The target was the putative HTH-type transcriptional regulator ArcR from Halobacteria.

Target sequence: MTTDRTRDGVKTTERSFELVEHIQRRDGATLAELVSEFGLAKSTVYKHLSTLESHGYLEKEGEQYHVGLKFHHHGEYARLRKRGYRLAGRTVRDLAERTDEEADFVVENDGRTITVYESYHPKNSYREDLFATTSDLSHSGTYYHMHCTAAGKALLAELPDDRVEVVIERWGLPAHTENTITDRTALEDDLSLTRERGYAVAEEEYVDGLCAVGVAVSNPDGSPLGALGMSVPTYRRESEGLETEAAAVVIEAARDLETAIEADGGTGPRS

Starting nanobody, numbered sequentially rather than by an antibody scheme: DVQLVESGGGLVQPGGSLRLSCAASESISSFKSMAWYRQGPGEQRELVAVIFDNNQAVYADSVKGRFTISRDNAKNMVYLLMSNLRPEDTAVYYCNRLKRLPWGQGTQVTVSS

Here is the predicted structure of the unmutated complex.
């Protein structure tokens, strides 16, 4: 972290992003509500909203502003622009089809993971059953704390200790369940085990009833590209062999993906 | 296409050792993984161990510390060294490429109580 978030930035740009994020959290907001909540002059808030609307980043429906589809345009470009991301999308689909479980590919961004691809078997509706208390039925484009998901922990295990410290200082270790690791020493122990065995495990650490395995995917230069994850509801994990088989399949998929990325580069050694 | 032939099973006393072998009809050097499975009487086939092309291995908890998987790419062979065998290890043992290949006949391991 070389730039302090409380230091210099372009204040008008920061304000626009804060307004967009707030509008999304509220599922829409009026000009009056935003003026009240931000403590800014009405003309100032209105100028931000009208500028964002004129470029397609907000949409006005009656009195309410909503997040506009211009963000979708940029989001689709962002997740398709890297060949490694595109190849990861195929890998996620293949994993889900092969295992009949939910698979995803996540990328680290600003000390959290963002889900780039997800796939699951259509008959597995456990997302709605297990996530009935959440407002998010889709994981694509969703941010997660890194300490409480298997894929996030797999990425943390690949980071230098000083980068892990920055993540913890930035986002904390908030509890999501009774099983969430909220202690720094306990997290380091879990990351050490993750490094030793080559995969991360989350045992109901993000949401009750969900277990997961995660494996980091590396660029040819050894830096992390992202991580593959596979989730299994606890009620289907009764077999003692399921975690081991899940780990084996995800590790193989991660290594296949790494090989495909390197091969397309055309100049790296193969081994 | 690729055929796998398991061997090395037999009858052994509790606490004994066996070494299972898996011969592949083609080169295994390009395979990212090779695995051993087992199926006990009336049970589902379960993953016992997997070895990857970098020689990293993953084991089921029930066999960790007792079994060792290895591969010899030059001989197109995969091995499972089983130590400190228990009656619950009694099963037909199969090798595979994480279920990507047809199953062979397997090799019977019987640990007498």
């Amino acid at each position: 972290m070389t730039t302090d978030r409380t230091r210099d930035g372009v204040k008008t740009t920061e304000r626009s992003f804060e307004l967009v994020e707030h509008i999304q959290r509220r599922d829409g907001a009026t000009l009056a509500e935003l003026v009240s909540e931000f403590g800014l002059a009405k003309s100032t808030v209105y100028k931000h909203l009208s500028t964002l609307e004129s470029h397609g980043y907000l949409e006005k429906e009656g009195e309410q502003y909503h997040v506009g589809l211009k963000f979708h345009h940029h989001g689709e470009y962002a997740r398709l622009r890297k060949r490694g991301y595109r190849l990861a999308g195929r890998t996620v689909r293949d994993l889900a089809e092969r295992t009949d479980e939910e698979a995803d590919f996540v990328v680290e961004n600003d000390g959290r993971t963002i889900t780039v691809y997800e796939s699951y078997h259509p008959k597995n509706s456990y997302r709605e059953d297990l996530f009935a208390t959440t407002s998010d039925l889709s994981h694509s484009g969703t941010y997660y704390h890194m300490h409480c998901t298997a894929a996030g922990k797999a990425l943390l295990a690949e980071l230098p200790d000083d980068r892990v410290e920055v993540v913890i200082e930035r986002w904390g270790l908030p509890a999501h369940t009774e099983n969430t690791i909220t202690d720094r020493t306990a997290l380091e122990d879990d990351l050490s085990l993750t490094r030793e065995r080559g995969y991360a495990v989350a045992e109901e650490e993000y949401v009750d009833g969900l277990c997961a395995v995660g494996v980091a995917v590396s660029n040819p230069d050894g830096s992390p590209l992202g991580a593959l994850g596979m989730s299994v509801p606890t009620y289907r994990r009764e077999s003692e062999g399921l975690e081991t088989e899940a780990a084996a399949v995800v590790i193989e998929a991660a290594r296949d993906l790494e090989t495909a990325i390197e091969a397309d580069g055309g100049t790296g050694p193969r081994s | 296409d690729v055929q796998l032939v398991e061997s090395g099973g037999g009858l052994v006393q509790p606490g004994g050792s066996l070494r299972l072998s898996c011969a592949a009809s083609e080169s295994i050097s390009s395979f990212k993984s090779m695995a051993w499975y087992r199926q006990g009487p009336g049970e589902q086939r379960e993953l016992v161990a997997v070895i990857f092309d970098n020689n990293q291995a993953v084991y089921a908890d029930s066999v960790k510390g007792r079994f060792t998987i290895s591969r010899d790419n030059a001989k197109n062979m995969v091995y499972l060294l089983m130590s400190n065998l228990r009656p619950e290890d009694t099963a037909v043992y199969y090798c595979n490429r994480l279920k990507r290949l047809p199953w062979g006949q397997g090799t019977q391991v019987t640990v007498s109580s």

All structures and changes in binding described here were computed by a model, not observed experimentally.

## Mutant 1: Val50Ile, Leu98Tyr and Arg100Pro

Together, Val50Ile, Leu98Tyr and Arg100Pro were predicted to weaken the interaction greatly. In the starting design, Val50 in CDR2 rested on target Ala248. In CDR3, Leu98 touched target Ala248 and Glu252, and its backbone hydrogen-bonded to target Arg98, while Arg100 formed salt bridges with target Glu252 and Asp256. The mutant could not be placed reliably. Crowding, lost charge or proline's rigid backbone may each have contributed. The starting design remained the template, the best design so far.

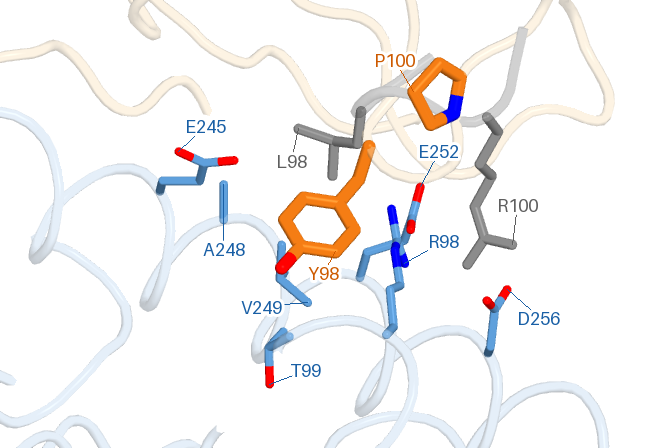
Leu98Tyr and Arg100Pro overlaid on the template's pose, with old side chains in gray, new ones in orange and target residues, including Arg98, Glu252 and Asp256, in blue. Each close-up shows one of several predicted models, with close polar atoms joined by dashes; a bond that most other predictions lack is treated as absent in the text.

## Mutant 2: Asp53Ile and Asn54Asp

With Asp53Ile and Asn54Asp, the nanobody was expected to bind much less strongly. Both CDR2 residues had faced target Arg255, Asp53 through a salt bridge and Asn54 through packing. The substitutions moved the negative charge one position along and left a hydrophobic group in its place, possibly a poor neighbour for arginine's charged tip. No dependable complex emerged, and the template was kept.

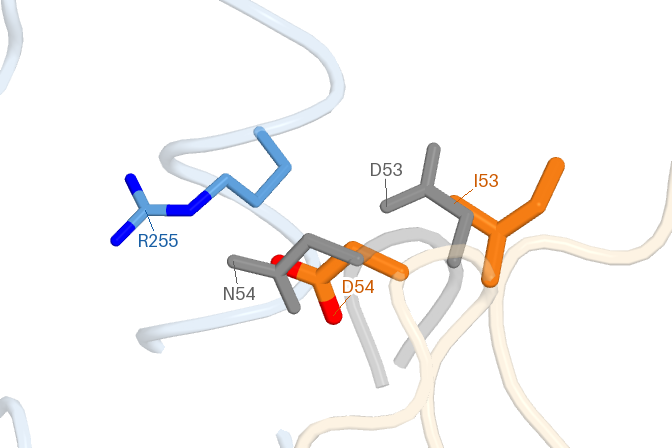
Asp53Ile and Asn54Asp beside target Arg255.

## Mutant 3: Ser33Ala

The Ser33Ala mutant showed better predicted binding and became the template. Ser33 in CDR1 had both hydrogen-bonded to and packed against target Glu252; alanine kept only the packing. Elsewhere, framework Tyr37 gained a hydrogen bond to target Glu245, and binder Leu98 and Lys99 settled against target Val249 and Glu245, respectively, although Val58 lost contact with target Tyr199. The smaller side chain may have let the binder seat itself more favourably.

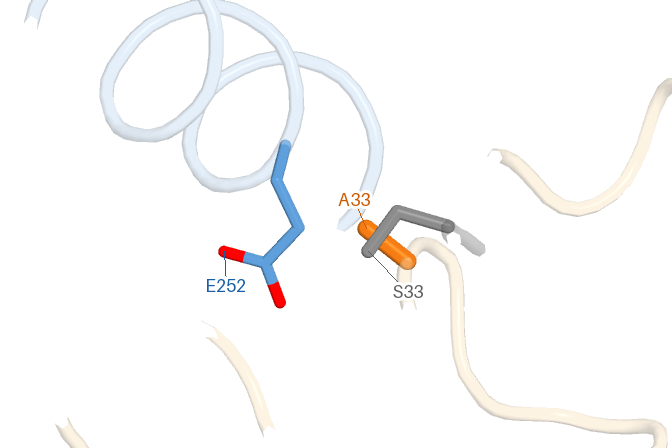
Ser33Ala beside target Glu252.

## Mutant 4: Val50Thr and Phe52His

The modelled effect of Val50Thr with Phe52His was a much weaker interaction. Both CDR2 residues had covered target Ala248, with Phe52 also reaching target Ile251. The mutant had no trustworthy pose, but more polar side chains plausibly suited this nonpolar stretch of helix poorly. Neither was retained.

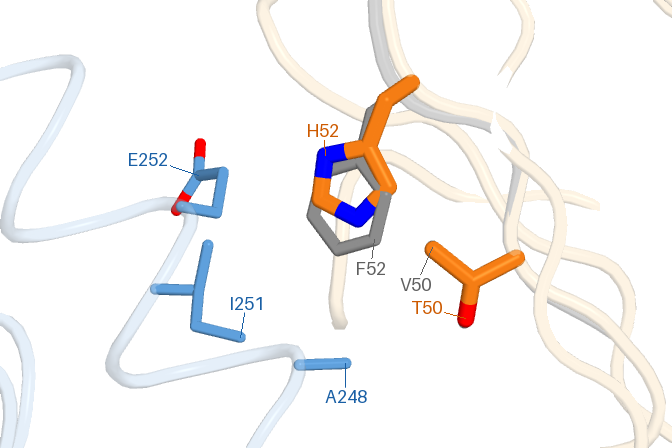
Phe52His and Val50Thr overlaid on the template's pose near target Ala248, Ile251 and Glu252.

## Mutant 5: Arg100Trp

Carrying Arg100Trp, the nanobody was predicted to bind far less strongly. Arg100 had paired with target Glu252 and Asp256 while lying against the like-charged target Arg98. Tryptophan removed the charge behind both the attraction and the repulsion, and the binder's position became uncertain. Either the lost salt bridges or the bulky ring could have been responsible. The template kept arginine.

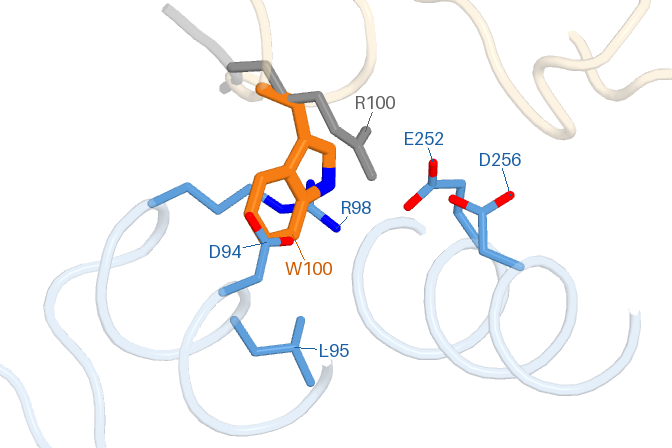
Arg100Trp overlaid on the template's pose near target Arg98, Glu252 and Asp256.

## Mutant 6: Lys99Leu

The Lys99Leu mutant showed far poorer computed binding and was set aside. Like lysine, leucine at this CDR3 position lay against target Glu245, although it offered no complementary charge. In CDR1, Lys32 stopped packing against target Thr259. These modest differences did not explain so large a decline.

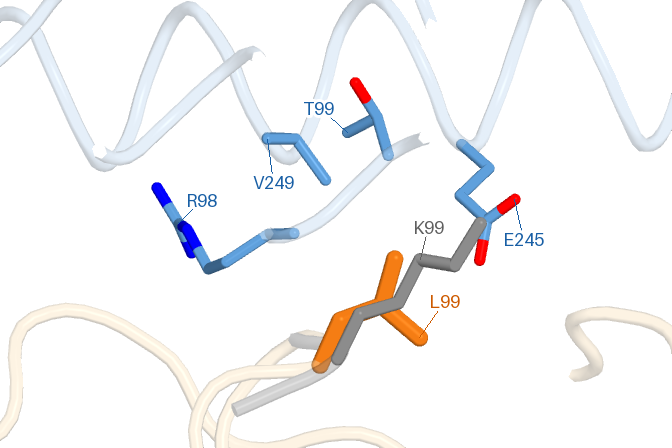
Lys99Leu among target Arg98, Thr99, Glu245 and Val249.

## Mutant 7: Lys32Arg and Lys99Leu

Combining Lys32Arg with Lys99Leu weakened the predicted interaction, so the template stood. Lys32 had contacted target Arg255, Asp256 and Thr259. Arginine kept the hydrogen bond to Thr259, reached target Glu252 and added a salt bridge to Asp256, while binder Leu99 touched target Arg98 as well as Glu245. The decline was smaller than with Lys99Leu alone, suggesting that arginine partly compensated.

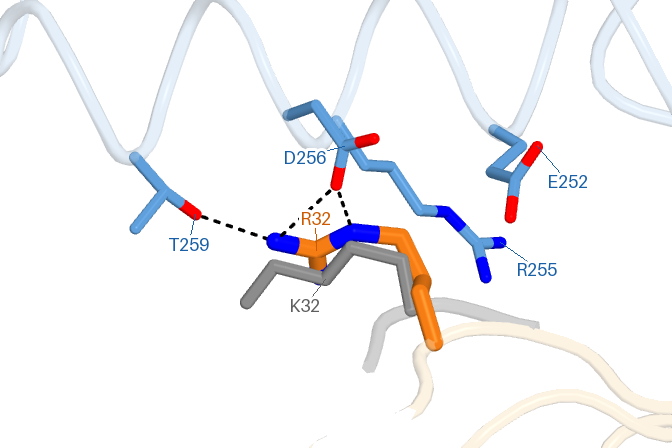
Lys32Arg with target Glu252, Arg255, Asp256 and Thr259.

## Mutant 8: Val50Ala and Phe52Trp

After Val50Ala and Phe52Trp, the nanobody was expected to bind much less strongly. The pair shrank one side chain and enlarged the other over target Ala248 and Ile251, and no reliable binding geometry was found. Both replacements were largely nonpolar, so shape probably mattered here in addition to hydrophobicity. The template was unchanged.

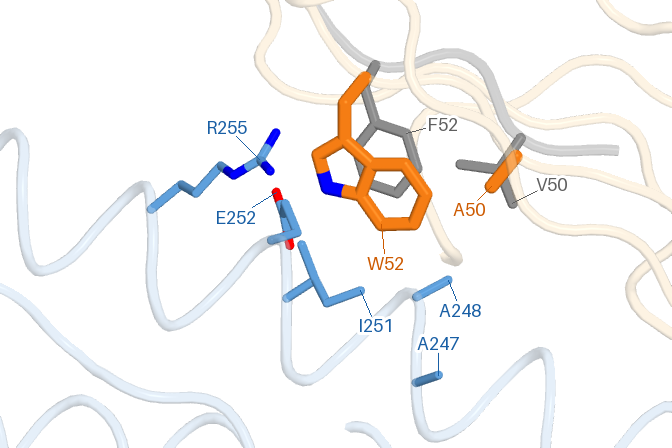
Phe52Trp and Val50Ala near target Ala248, Ile251 and Glu252.

## Mutant 9: Val50Thr

The single Val50Thr mutant showed far poorer predicted binding and was discarded. Threonine resembles valine in shape but has a hydroxyl in place of one methyl group. Although the complex could not be modelled with confidence, burying that hydroxyl against target Ala248 would probably be costly. This substitution was thus sufficient for a large loss without the histidine of mutant 4.

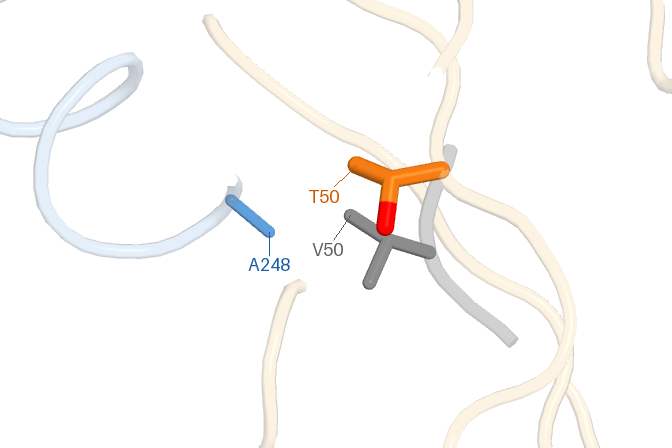
Val50Thr beside target Ala248.

## Mutant 10: Ala33Tyr and Lys99His

Ala33Tyr and Lys99His together were computed to weaken the interaction sharply. Binder Ala33 had rested on target Glu252, and Lys99 on target Glu245; the contacts of their replacements could not be established. Tyrosine may have been too large for a site where alanine had improved on serine, but its effect was inseparable from that of histidine. Neither was carried forward.

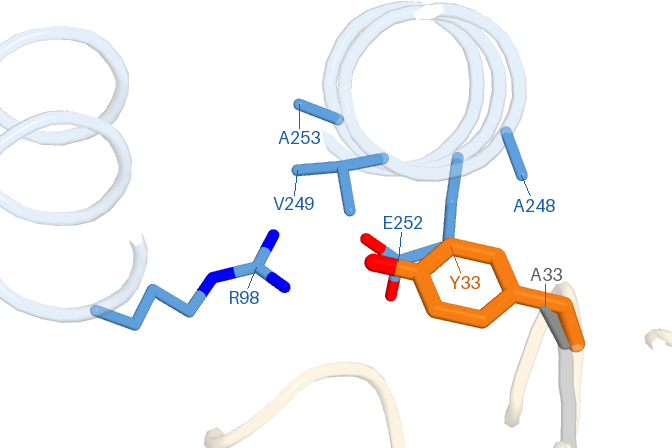
Ala33Tyr overlaid on the template's pose near target Ala248, Val249 and Glu252.

## Mutant 11: Val50Arg, Tyr59Phe and Leu98Ile

With Val50Arg, Tyr59Phe and Leu98Ile, the nanobody was predicted to bind far less strongly. Binder Val50 and Leu98 had shared target Ala248, with Leu98 extending to target Val249 and Glu252, whereas Tyr59 in CDR2 only grazed target Thr244. A long, charged arginine at a nonpolar contact was a likely liability, though three substitutions and an uncertain pose left the cause open. The template was retained.

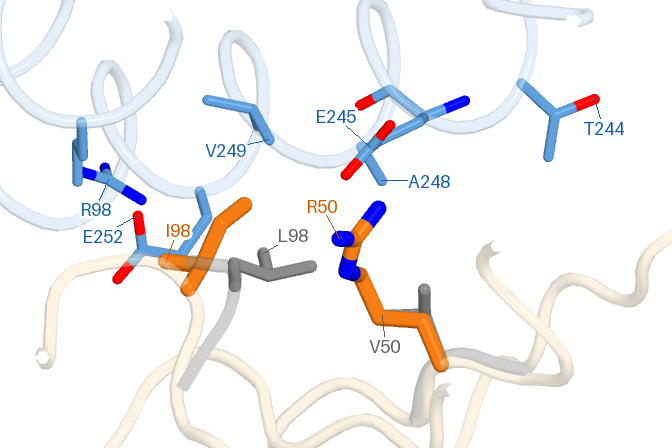
Leu98Ile and Val50Arg overlaid on the template's pose near target Ala248, Val249 and Glu252.

## Mutant 12: Ala33Leu, Phe52Val and Leu98Tyr

The mutant combining Ala33Leu, Phe52Val and Leu98Tyr showed much poorer modelled binding and was not adopted. The original residues, one from each CDR, had converged on the target helix between Ala248 and Glu252. Enlarging two and shortening the third may have spoiled their joint fit, but no credible complex was available to confirm this.

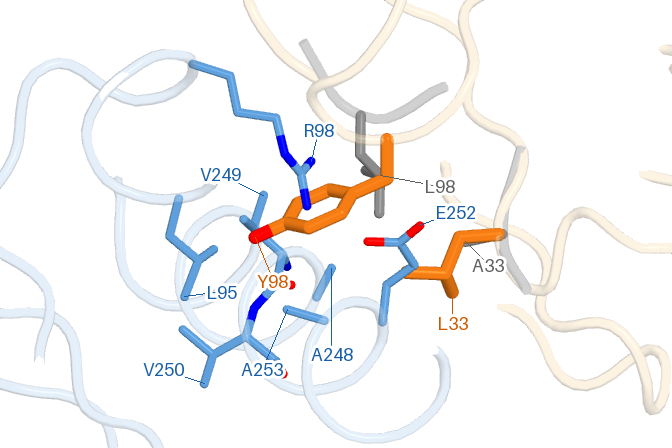
Leu98Tyr and Ala33Leu overlaid on the template's pose near target Arg98, Ala248, Val249 and Glu252.

## Mutant 13: Asn54Asp and Val58Leu

Asn54Asp with Val58Leu strengthened the predicted interaction, and both CDR2 substitutions joined Ala33 in the template. Asn54 had lacked a stable partner, whereas aspartate formed a salt bridge with target Arg255. Val58 had only brushed target Thr244, whereas the longer leucine reached target Tyr199 and Ala248. Binder Gln56 also regained a hydrogen bond to the backbone of target Arg197.

In exchange, Lys32 lost its packing against target Thr259, and Arg100 lost its packing against target Arg98 and its salt bridge to target Asp256. Neither substitution could be credited alone. Asn54Asp had also appeared in mutant 2, which suggested that replacing Asp53 had been the difficulty there.

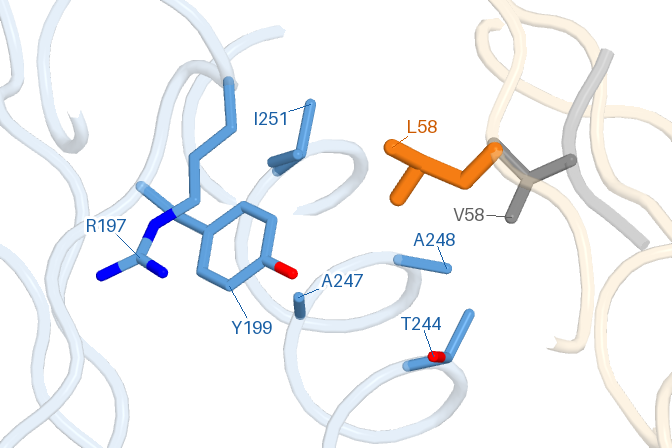
Val58Leu near target Tyr199, Thr244 and Ala248.

## Mutant 14: Gln56Met and Lys99Ile

Given Gln56Met and Lys99Ile, the nanobody was expected to bind about as strongly as the template, which stayed in place. Gln56 in CDR2 had hydrogen-bonded to target Arg255 and the backbone of target Arg197, and Lys99 had formed a salt bridge with target Glu245. Methionine only skimmed target Arg197, Ile251 and Arg255, as isoleucine did target Arg98 and Glu245. The lost polar contacts thus appeared dispensable, perhaps because water competes for such partners.

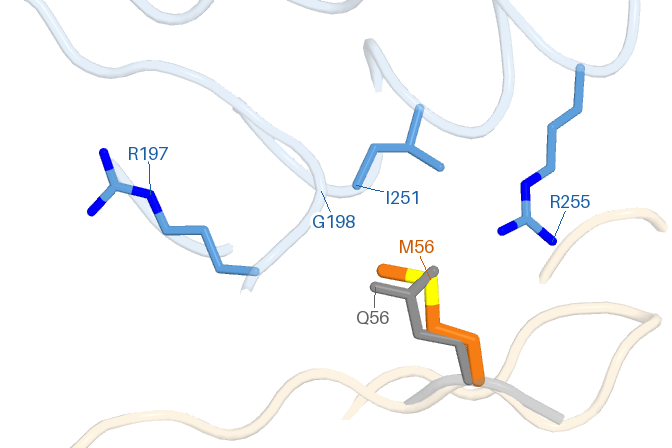
Gln56Met near target Arg197, Ile251 and Arg255.

## Mutant 15: Val50Leu, Asp54Glu and Leu58Phe

The mutant bearing Val50Leu, Asp54Glu and Leu58Phe showed far poorer predicted binding and was dropped. Binder Val50 and Leu58 had both met target Ala248, Leu58 had also met target Tyr199, and Asp54 had paired with target Arg255. Each substitution preserved chemical character while adding size, so crowding was a reasonable inference, although the new pose was unresolved.

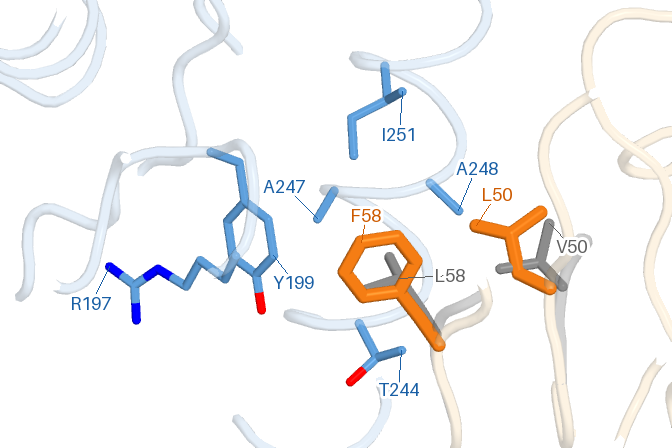
Leu58Phe and Val50Leu overlaid on the template's pose near target Tyr199, Thr244 and Ala248.

## Mutant 16: Lys32Arg, Lys99Ile and Leu101Glu

The computed effect of Lys32Arg, Lys99Ile and Leu101Glu was a stronger interaction, and all three entered the template. Arg32 preserved lysine's contacts with target Glu252, Arg255, Asp256 and Thr259, adding a salt bridge to Asp256 and a hydrogen bond to the backbone of Arg255. Binder Ile99 gave up the salt bridge to target Glu245 but nestled against that residue and target Arg98 and Val249. Position 101 in CDR3 made no lasting contact before or after.

Elsewhere, binder Phe52 gained packing against target Glu252 as Ala33 lost it, and Arg100 again lay against target Arg98. Asp53 lost its salt bridge to target Arg255, and Gln56 its bond to target Arg197. Mutants 7 and 14 pointed to Arg32, with its several hydrogen-bond donors, as a likely contributor, but its share here was not isolated.

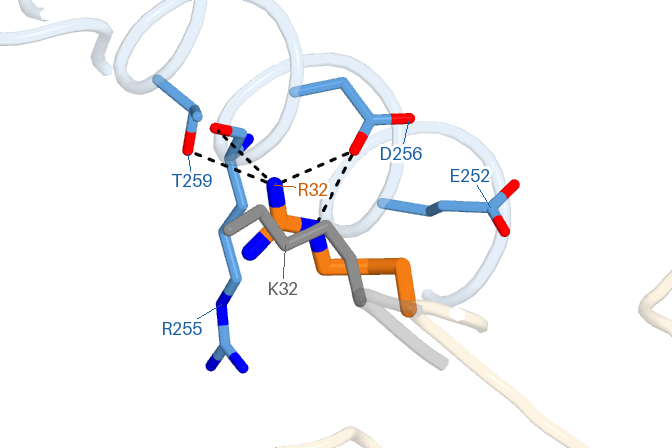
Lys32Arg alongside target Glu252, Arg255, Asp256 and Thr259.

## Mutant 17: Met34Leu and Gln56Met

With Met34Leu and Gln56Met, the nanobody was predicted to bind about as strongly as before, and neither was kept. Position 34 in CDR1 had no consistent target contact with either side chain. Met56 exchanged glutamine's hydrogen bond to target Arg255 for glancing contacts, while binder Asp53 recovered its salt bridge to that arginine, possibly offsetting the loss.

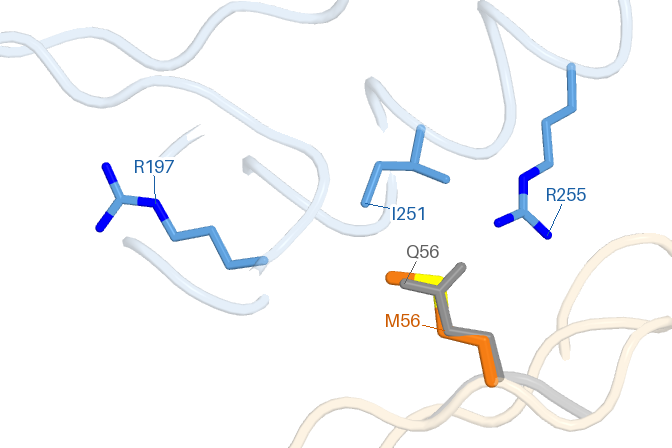
Gln56Met beside target Arg197, Ile251 and Arg255.

## The final design

Mutant 16 was the best design overall, with far better predicted binding than the starting nanobody and a confidently modelled interface. It carried Lys32Arg, Ser33Ala, Asn54Asp, Val58Leu, Lys99Ile and Leu101Glu.

Final sequence: DVQLVESGGGLVQPGGSLRLSCAASESISSFRAMAWYRQGPGEQRELVAVIFDDNQALYADSVKGRFTISRDNAKNMVYLLMSNLRPEDTAVYYCNRLIREPWGQGTQVTVSS

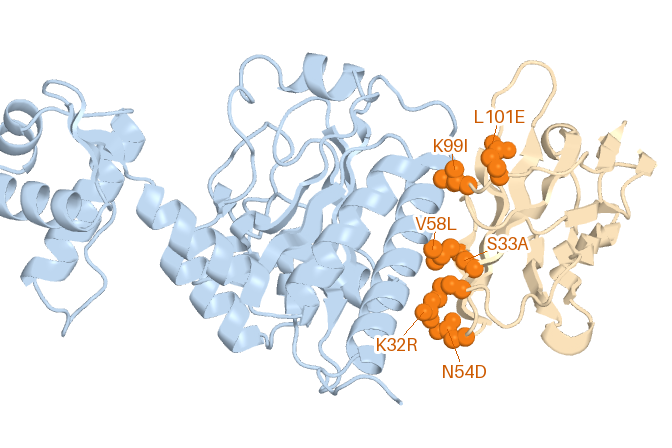
The final complex, with the target in pale blue, the binder in pale orange and side chains that differ from the start as orange spheres.

The predictions favoured a closely fitted nonpolar centre, with binder Val50, Phe52, Leu58 and Leu98 surrounding target Ala248 and extending to target Tyr199, Val249 and Ile251. Beside it they favoured a small alanine at position 33 and complementary charges: arginines at 32 and 100 for target Asp256 and Glu252, and aspartates at 53 and 54 near target Arg255. Framework Tyr37 and Leu47 added contacts around target Glu245, and the backbone of Ser62 bonded to target Glu240. Binder position 56 accepted glutamine or methionine, and position 99 accepted lysine or isoleucine.

The clearest substitutions to avoid, each predicted to be very damaging alone, were Val50Thr, Lys99Leu and Arg100Trp. Less certainly, because they were tested only in combinations, the predictions also disfavoured bulky residues at 33, resizing Val50, and replacing Phe52, Asp53 or Leu98.